# Nanobody edits against a Rhodocyclales A/B barrel protein

The target is a stress-response A/B barrel domain-containing protein from Rhodocyclales.

Target sequence: MAARQDEGAAGDAVRARPGGQGARICGGRVIHHLVLFRLRPGVAREDARLARVLAQMDELPGRIGLIRGWEHGWNLVADAQAWDYGLHAQFGDRAALEAYFDHPAHLPVLAQWEEIAELAFCDFEE

Starting nanobody (VHH), numbered sequentially along the chain: QVQLQESGGGLVQPGGSLRLSCAASGTTSTPLILGWYRQAPGKERELVASISKGGNTYYAESVEGRFTISRDNVKNTLYLQMNSLKPEDTAMYYCRDILRQSWGQGTQVTVSS

A model of the two together, with the target as the first chain:
């Protein structure tokens, strides 16, 4: 699986290349996919189902080449309105986000999360 | 607002078949992920099957091989073909637009001799 973030050696960006890197996403606007998770009553952080789905979430960028950003983690600040866990994913455009929802690796992860948590979503472009 | 209307439930004998339908309306965009859920008396609502806009499917282990989910993106209609029905399939069945978190009113399926 090639979840290639590219490229490191951007230090030579001064030299323009004819033809460029055609597969690169231009800097500028991307689609941000935010998901909040709230564990259902009775689901502890040690629940085996939670460990399993988190491992599968870590695998998604290697299985879905459309993913351009992928970060997730536990809530840090106790608050009555805070949810337990969050995901921030990024995609190159709206078509990529829709293809992610369509991807065969996505549906099982969504179903496993829904078994143990309530989900909320927000998608925006920036 | 997405509006969801289920139909096709009923009383059927063990081993029988039913086909559920769900019409989605109230939006101009095609739902990205649709699903069927069920709730038996005294139990929590559970996912039965889901289907993405492009036709990828997921089935709960308890129904795999017996139930088939499908959708018509032109009519915005979701279907569940239920074969080889068992008494434990008795439940209220709900259609859901999963990403919008919208639910239908439900249709009862009763499998009994």
């Amino acid at each position: 699986m090639a979840a290639r973030q590219d490229e490191g050696a951007a230090g030579d960006a001064v030299r323009a290349r004819p033809g460029g890197q055609g597969a690169r996403i231009c800097g500028g606007r991307v689609i941000h996919h935010l998901v909040l998770f709230r564990l259902r009553p009775g689901v502890a952080r040690e629940d085996a189902r939670l460990a399993r789905v988190l491992a599968q979430m870590d695998e998604l960028p290697g299985r879905i080449g459309l993913i351009r950003g992928w970060e997730h983690g536990w809530n840090l600040v106790a608050d009555a309105q805070a949810w337990d866990y969050g995901l921030h994913a990024q995609f190159g455009d709206r078509a990529a986000l829709e293809a992610y929802f369509d991807h065969p690796a996505h549906l099982p992860v969504l179903a496993q999360w829904e078994e143990i948590a309530e989900l909320a979503f927000c998608d925006f472009e920036e | 607002q997405v509006q969801l209307q289920e139909s096709g439930g009923g009383l059927v004998q063990p081993g029988g078949s039913l086909r559920l339908s769900c019409a989605a309306s109230g939006t101009t965009s095609t739902p990205l992920i649709l699903g069927w859920y069920r709730q038996a008396p005294g139990k929590e609502r559970e996912l039965v099957a889901s289907i993405s806009k492009g036709g990828n499917t997921y089935y709960a282990e308890s129904v795999e091989g017996r139930f088939t989910i499908s959708r018509d993106n032109v009519k915005n209609t979701l279907y569940l073909q239920m074969n080889s029905l068992k008494p434990e399939d008795t439940a209220m069945y709900y259609c859901r637009d999963i990403l919008r978190q919208s639910w239908g009113q439900g249709t009862q399926v009763t499998v009994s001799s």

Every structure and every effect described here is computed; no binding has been measured in the lab.

## 1. S52G + N56D

Both edits sit in CDR2. In the starting design, S52 hydrogen-bonds to the target's D102 and rests against it, while the side chain of N56 hydrogen-bonds to D102's backbone and touches P104.

This variant ranks far lower, so the starting design stands. The model finds no placement it trusts, so the new contacts can't be read. A likely factor is charge: N56D puts a negative side chain near the negative D102, while S52G removes a polar side chain. The two effects can't be separated here.

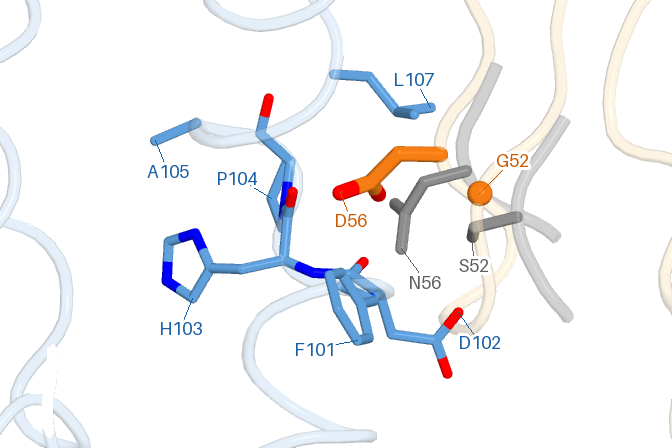
S52G and N56D laid onto the earlier design's pose, near the target's D102 and P104; old side chains are gray, new ones orange and target residues blue. Throughout, dashed lines are the polar contacts of just the one model drawn; the text goes by what most predictions agree on, which may be fewer bonds.

## 2. G54A + Q101I

G54, in CDR2, uses its backbone to hydrogen-bond to the target's D102. Q101, in CDR3, reaches the backbone of the target's L119 with its side chain.

The predicted effect is strongly negative, and neither edit is kept. Again there is no reliable pose to inspect. Isoleucine can't replace glutamine's side-chain hydrogen bond, and alanine adds bulk at a glycine; either could matter, and this variant doesn't say which.

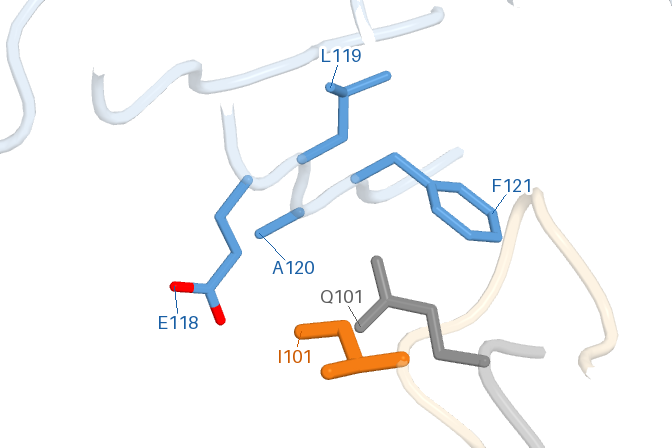
Q101I beside the target's L119, A120 and F121.

## 3. I33M

I33, in CDR1, sits against two greasy helix residues of the target, F101 and L107. Methionine is also nonpolar, but longer and more flexible.

Predicted affinity decreases sharply, and I33 stays. With no dependable pose, the contacts offer no direct explanation. Since greasiness is roughly preserved, the shape of the side chain is the more likely problem.

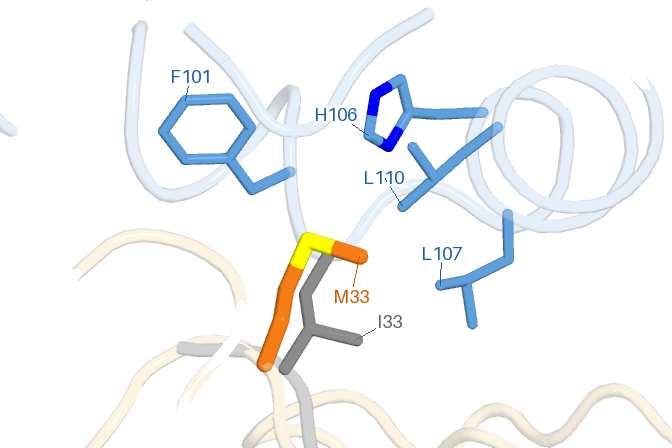
I33M near the target's F101, H106, L107 and L110.

## 4. G54Y

This edit returns to G54, whose backbone hydrogen-bonds to the target's D102. It swaps the smallest residue for one of the largest.

The variant is expected to be a much weaker binder, and the glycine is retained. The model can't place the complex with confidence. The probable reason is size: a bulky ring where there was no side chain may disturb the close approach to D102.

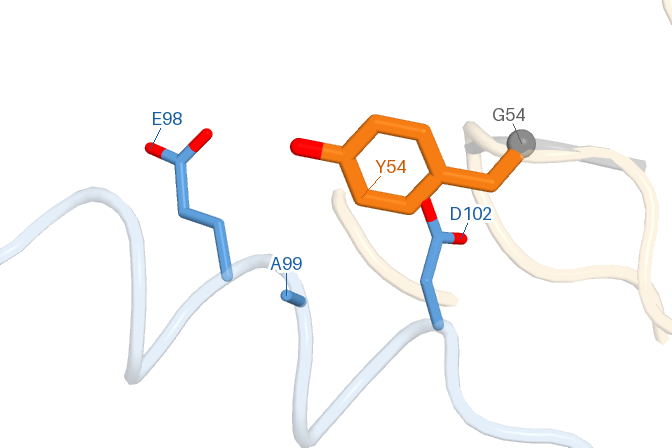
G54Y laid onto the earlier design's pose, near the target's E98, A99 and D102.

## 5. L99Y

L99, in CDR3, packs against the target's F101 and F121. Tyrosine is larger and aromatic, and it carries a hydroxyl group.

This one ranks higher, and L99Y is carried forward into the best design so far. Y99 keeps both phenylalanine contacts and adds a hydrogen bond to the target's D123. Framework residue Y37 loses its packing against E114, evidently a tolerable cost. The likely gain is a side chain that serves a greasy surface and a polar neighbor at once.

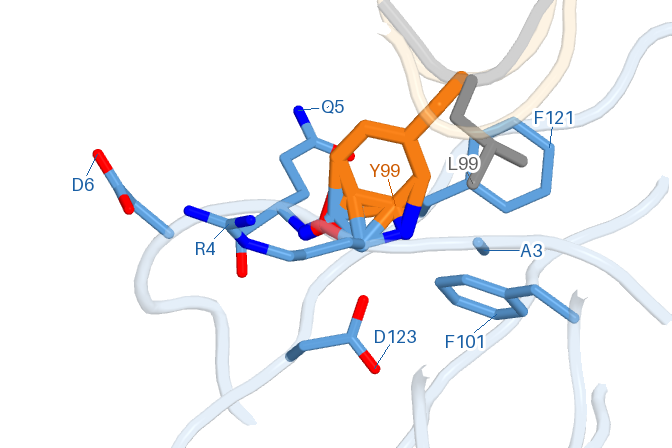
L99Y near the target's F101, F121 and D123.

## 6. L32F + I51G + S52A + Y99F

Four edits arrive together. In CDR1, L32 packs on the target's E98 and F101. In CDR2, I51 only grazes L107, and S52 hydrogen-bonds to D102. In CDR3, Y99 holds F101 and F121 and hydrogen-bonds to D123.

The combination ranks far lower, and the best design so far is unchanged. No pose is trustworthy enough to show what replaces the old contacts. S52A and Y99F both remove hydroxyl groups that had target partners, which may contribute, but the blame can't be divided among the four.

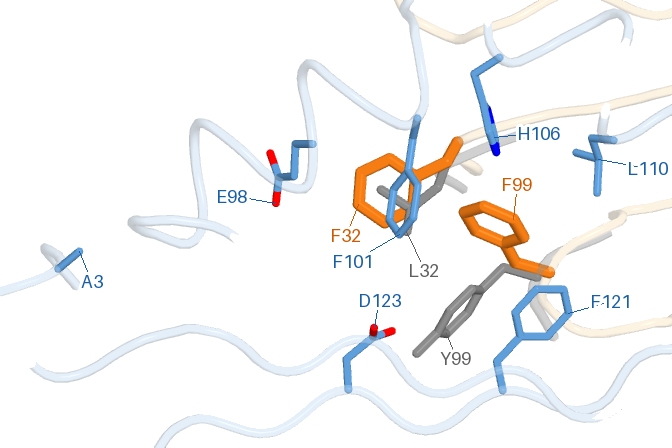
L32F and Y99F near the target's E98, F101, F121 and D123.

## 7. Y58D + R96N + I98R + Y99T

Y58, in CDR2, lies against the target's L107, P108 and A111. The other three edits are in CDR3: R96 forms a salt bridge with E114, I98 lightly touches L110, E114 and F121, and Y99 keeps the contacts described above.

The predicted effect is strongly negative, and all four edits are dropped. The model is not confident about how this variant would sit. Chemically, the set places charge beside nonpolar residues and removes the positive partner of E114, a plausible though unseparated explanation.

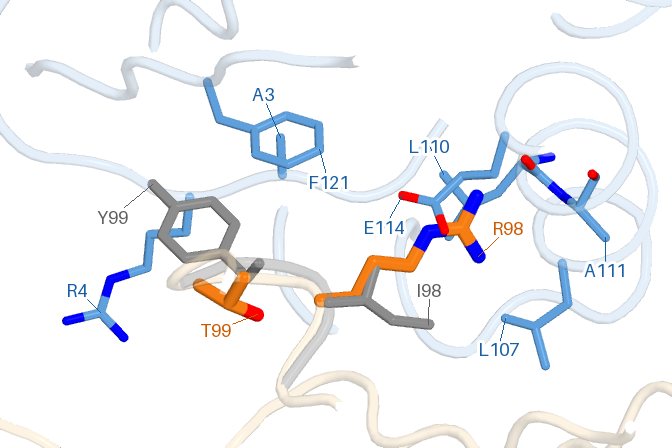
I98R and Y99T laid onto the earlier design's pose, near the target's L110, E114 and F121.

## 8. Q101M

Q101 is now tested alone. In the best design so far, its side chain hydrogen-bonds to the backbone of the target's L119 and packs on F121.

Predicted affinity is essentially unchanged, and Q101 remains. M101 gives up the hydrogen bond but packs on A120 as well as F121. Added nonpolar contact probably offsets the lost polar one. Losing that hydrogen bond is therefore not enough, by itself, to explain the poor result of G54A + Q101I.

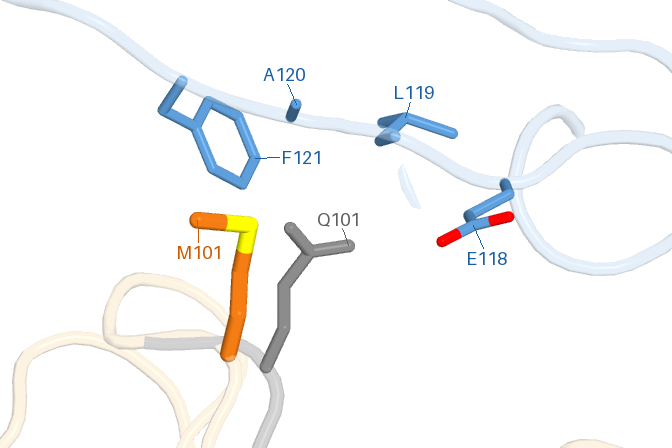
Q101M beside the target's L119, A120 and F121.

## 9. S52Y

S52 is small, and it both touches and hydrogen-bonds to the target's D102. Here it alone becomes tyrosine.

The variant ranks far lower, so S52 stays. On paper Y52 looks busy: it hydrogen-bonds to the backbone of E98 and packs on E98, F101 and D102. Elsewhere, though, I33 loses L107, and K53 and G54 both lose their backbone hydrogen bonds to D102. The larger side chain probably displaces its neighbors, costing more than it brings.

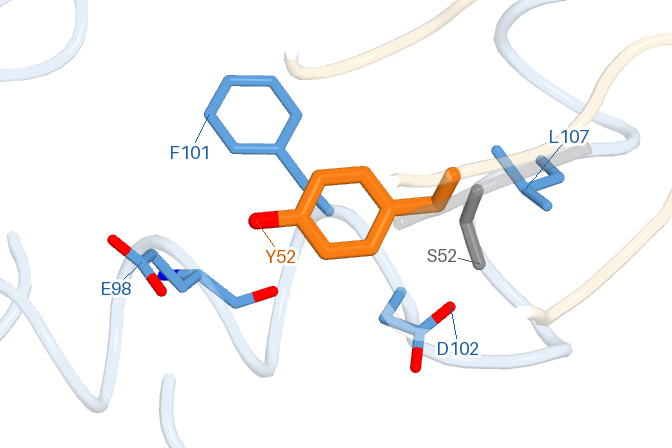
S52Y near the target's E98, F101, D102 and L107.

## 10. I33Y + N56M

In the best design so far, I33 packs on the target's L107, while N56 hydrogen-bonds to D102's backbone and touches P104.

Together these edits are expected to make a much weaker binder, and neither is adopted. Y33 gains a great deal: hydrogen bonds to H106 and to F101's backbone, plus packing on F101, H106, L107 and L110. M56 keeps only P104. K53 also loses its backbone hydrogen bond to D102, L32 no longer packs on E98, and R96 ends up near the target's R40, a like charge. Weakened contact with D102 may explain part of the drop, but the contacts don't settle it.

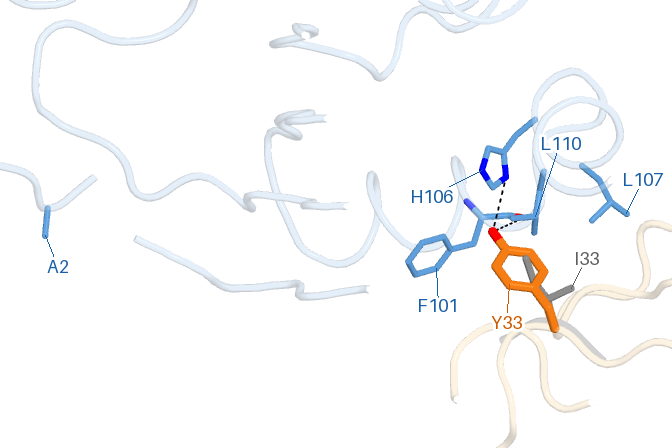
I33Y near the target's F101, H106, L107 and L110.

## 11. L32Y + R96K

L32 packs on the target's E98 and F101 from CDR1. R96, in CDR3, forms a salt bridge with E114.

Predicted affinity increases, and both edits join L99Y in the best design so far. Y32 keeps its packing and adds hydrogen bonds to R94 and E98, while K96 preserves the salt bridge. The extra polar contacts of Y32 are a reasonable explanation, but the edits were not tested apart.

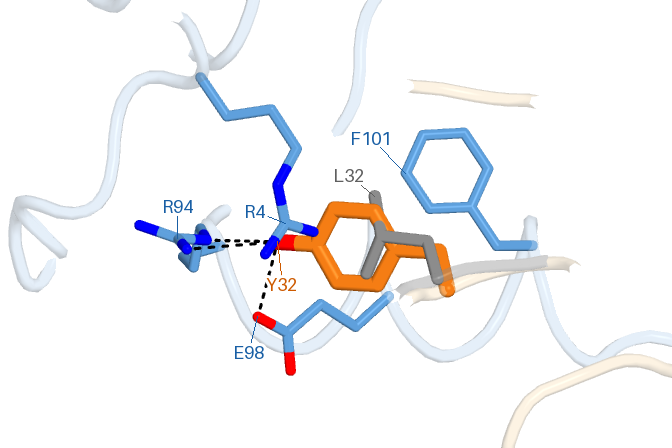
L32Y near the target's R94, E98 and F101.

## 12. Y99F

This edit removes only the hydroxyl of Y99, which packs on the target's F101, F121 and D123 and hydrogen-bonds to D123.

The variant ranks far lower; tyrosine stays. F99 still packs on F101 and F121, but all contact with D123 is gone. Because the ring is kept, the loss points to the hydroxyl and its polar partner as the likely key.

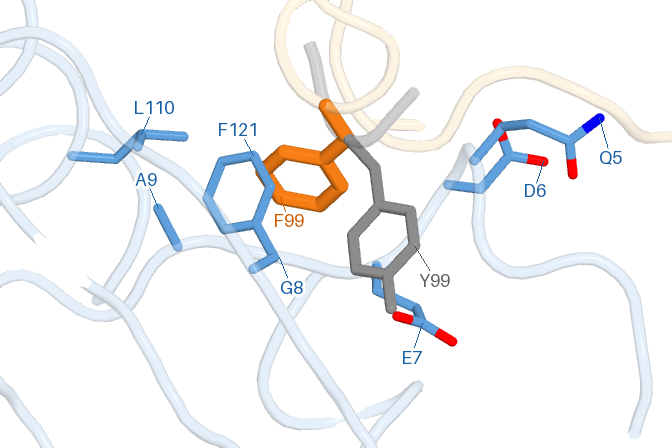
Y99F near the target's D6, L110 and F121.

## 13. Y99N

At the same position, asparagine is polar but much smaller than tyrosine, with no aromatic ring to set against F101 and F121.

The predicted effect is again strongly negative, and Y99 is kept. N99 only brushes the two phenylalanines and no longer bonds to D123. It is probably too short and too polar for this greasy surface.

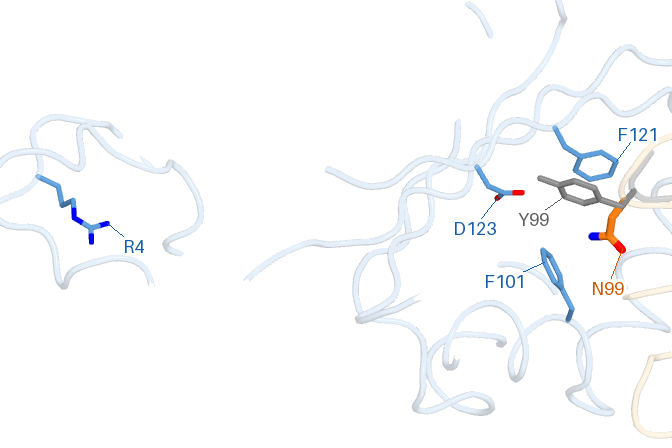
Y99N near the target's F101, F121 and D123.

## 14. Y32L + S52R

Y32 packs on the target's E98 and F101 and hydrogen-bonds to R94 and E98. S52, in the best design so far, packs on D102.

Predicted affinity falls heavily, and both edits are set aside. There is no credible pose to compare. Arginine's positive charge might seem welcome near D102, but its size may be the obstacle, as with S52Y. Y32L could also contribute.

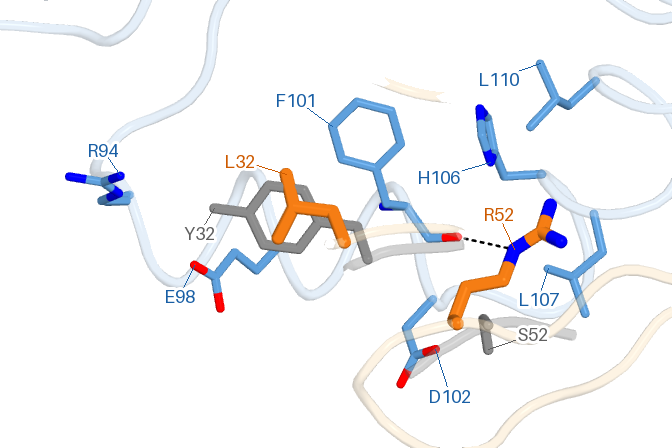
Y32L and S52R near the target's R94, E98, F101 and D102.

## 15. T57V

T57, in CDR2, has only slight contact with the target's L107. Valine is similar in size but lacks the hydroxyl.

The variant ranks level with the best design so far, which keeps T57. V57 touches L107 just as lightly. A side chain with so little contact probably has little influence.

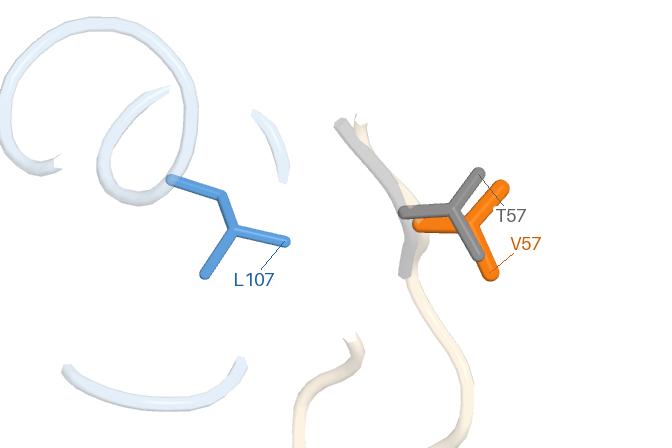
T57V near the target's L107.

## 16. K96E

K96 forms a salt bridge with the target's E114. This single edit reverses its charge.

The variant is expected to be a far weaker binder, and K96 remains. E96 now sits close to E114, negative beside negative. Repulsion in place of attraction is the straightforward reading.

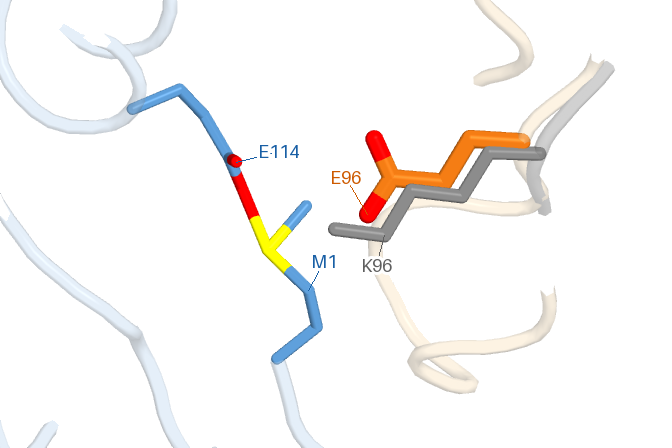
K96E near the target's E114.

## 17. Y32L + Y99M

Y32 supplies hydrogen bonds to the target's R94 and E98 as well as packing. Y99 supplies packing on F101, F121 and D123 and the hydrogen bond to D123.

This pair ranks far lower, and both tyrosines stay. L32 still packs on E98 and F101, and M99 on F101 and F121, but every hydrogen bond listed above is lost. That loss of polar contact is the likely cause, with the share of each edit unknown.

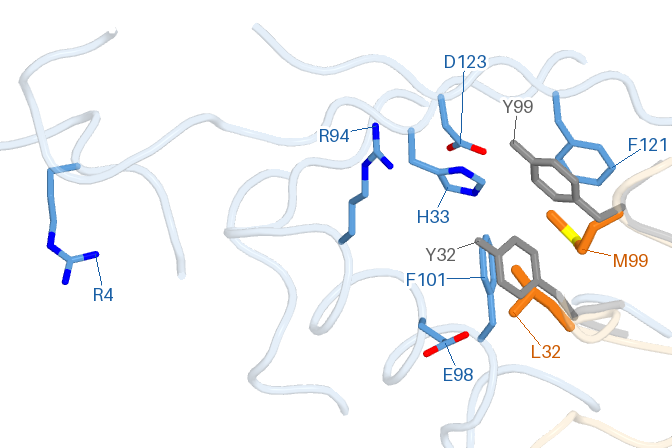
Y32L and Y99M near the target's R94, E98, F101, F121 and D123.

## 18. Y32L + S50L + Y58V + K96R

Two edits restore starting residues, L32 and R96. The other two are in CDR2: S50 barely meets the target's L107, and Y58 packs on L107, P108 and A111.

The predicted effect is positive, and all four edits are carried forward. L50 now packs on L107 and A111, V58 keeps L107 and P108, and R96 holds the salt bridge with E114. L32 loses its hydrogen bonds but still packs. Elsewhere, I33 regains F101, K53 pairs with E98, and I98 packs on E114. Greasier CDR2 contact is the probable benefit, though no single edit is isolated.

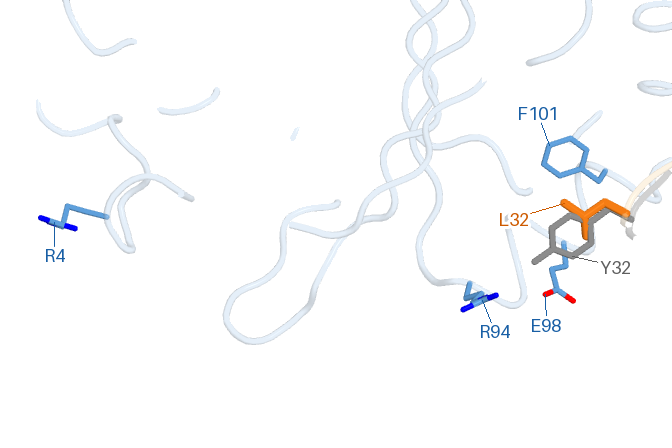
Y32L near the target's R94, E98 and F101.

## The overall best design

The last variant is the overall best, and it ranks far higher than the starting design. It differs from the start by S50L, Y58V and L99Y.

Final sequence: QVQLQESGGGLVQPGGSLRLSCAASGTTSTPLILGWYRQAPGKERELVALISKGGNTVYAESVEGRFTISRDNVKNTLYLQMNSLKPEDTAMYYCRDIYRQSWGQGTQVTVSS

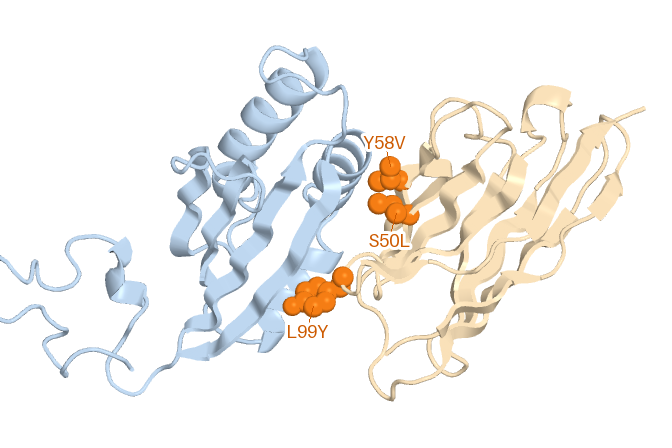
The whole final complex, with the target pale blue, the binder pale orange and the side chains that differ from the start as orange spheres.

## What this target wants from a binder

The predictions favor tyrosine at position 99, which pairs an aromatic ring for the target's F101 and F121 with a hydroxyl for D123. Leucine ranks lower, and phenylalanine and asparagine each fail alone.

Position 96 wants a positive charge facing E114. Arginine and lysine both provide it; glutamate is strongly disfavored.

Around D102, the predictions favor small or modest polar residues: S52, G54 and N56. Tyrosine is costly at 52 and at 54. Changes at 56 were only tried alongside others, so its role is less certain.

I33 suits the greasy patch around F101 and L107, and even methionine ranks far lower. Nearby, L50 and V58 extend nonpolar contact along L107, P108 and A111. They are favored as a pair, since neither was tested alone.

Position 32 is less clear: leucine and tyrosine both appear in improved designs. Positions 57 and 101 have some freedom, as T57V and Q101M change little. K53, Y37 and L47 also touch the target but were never varied, so their importance remains open.

Above all, avoid a negative charge facing E114, bulk beside D102, and any swap at 99 that gives up either the ring or the hydroxyl. More contacts alone are no guarantee: S52Y gains several and still ranks far lower.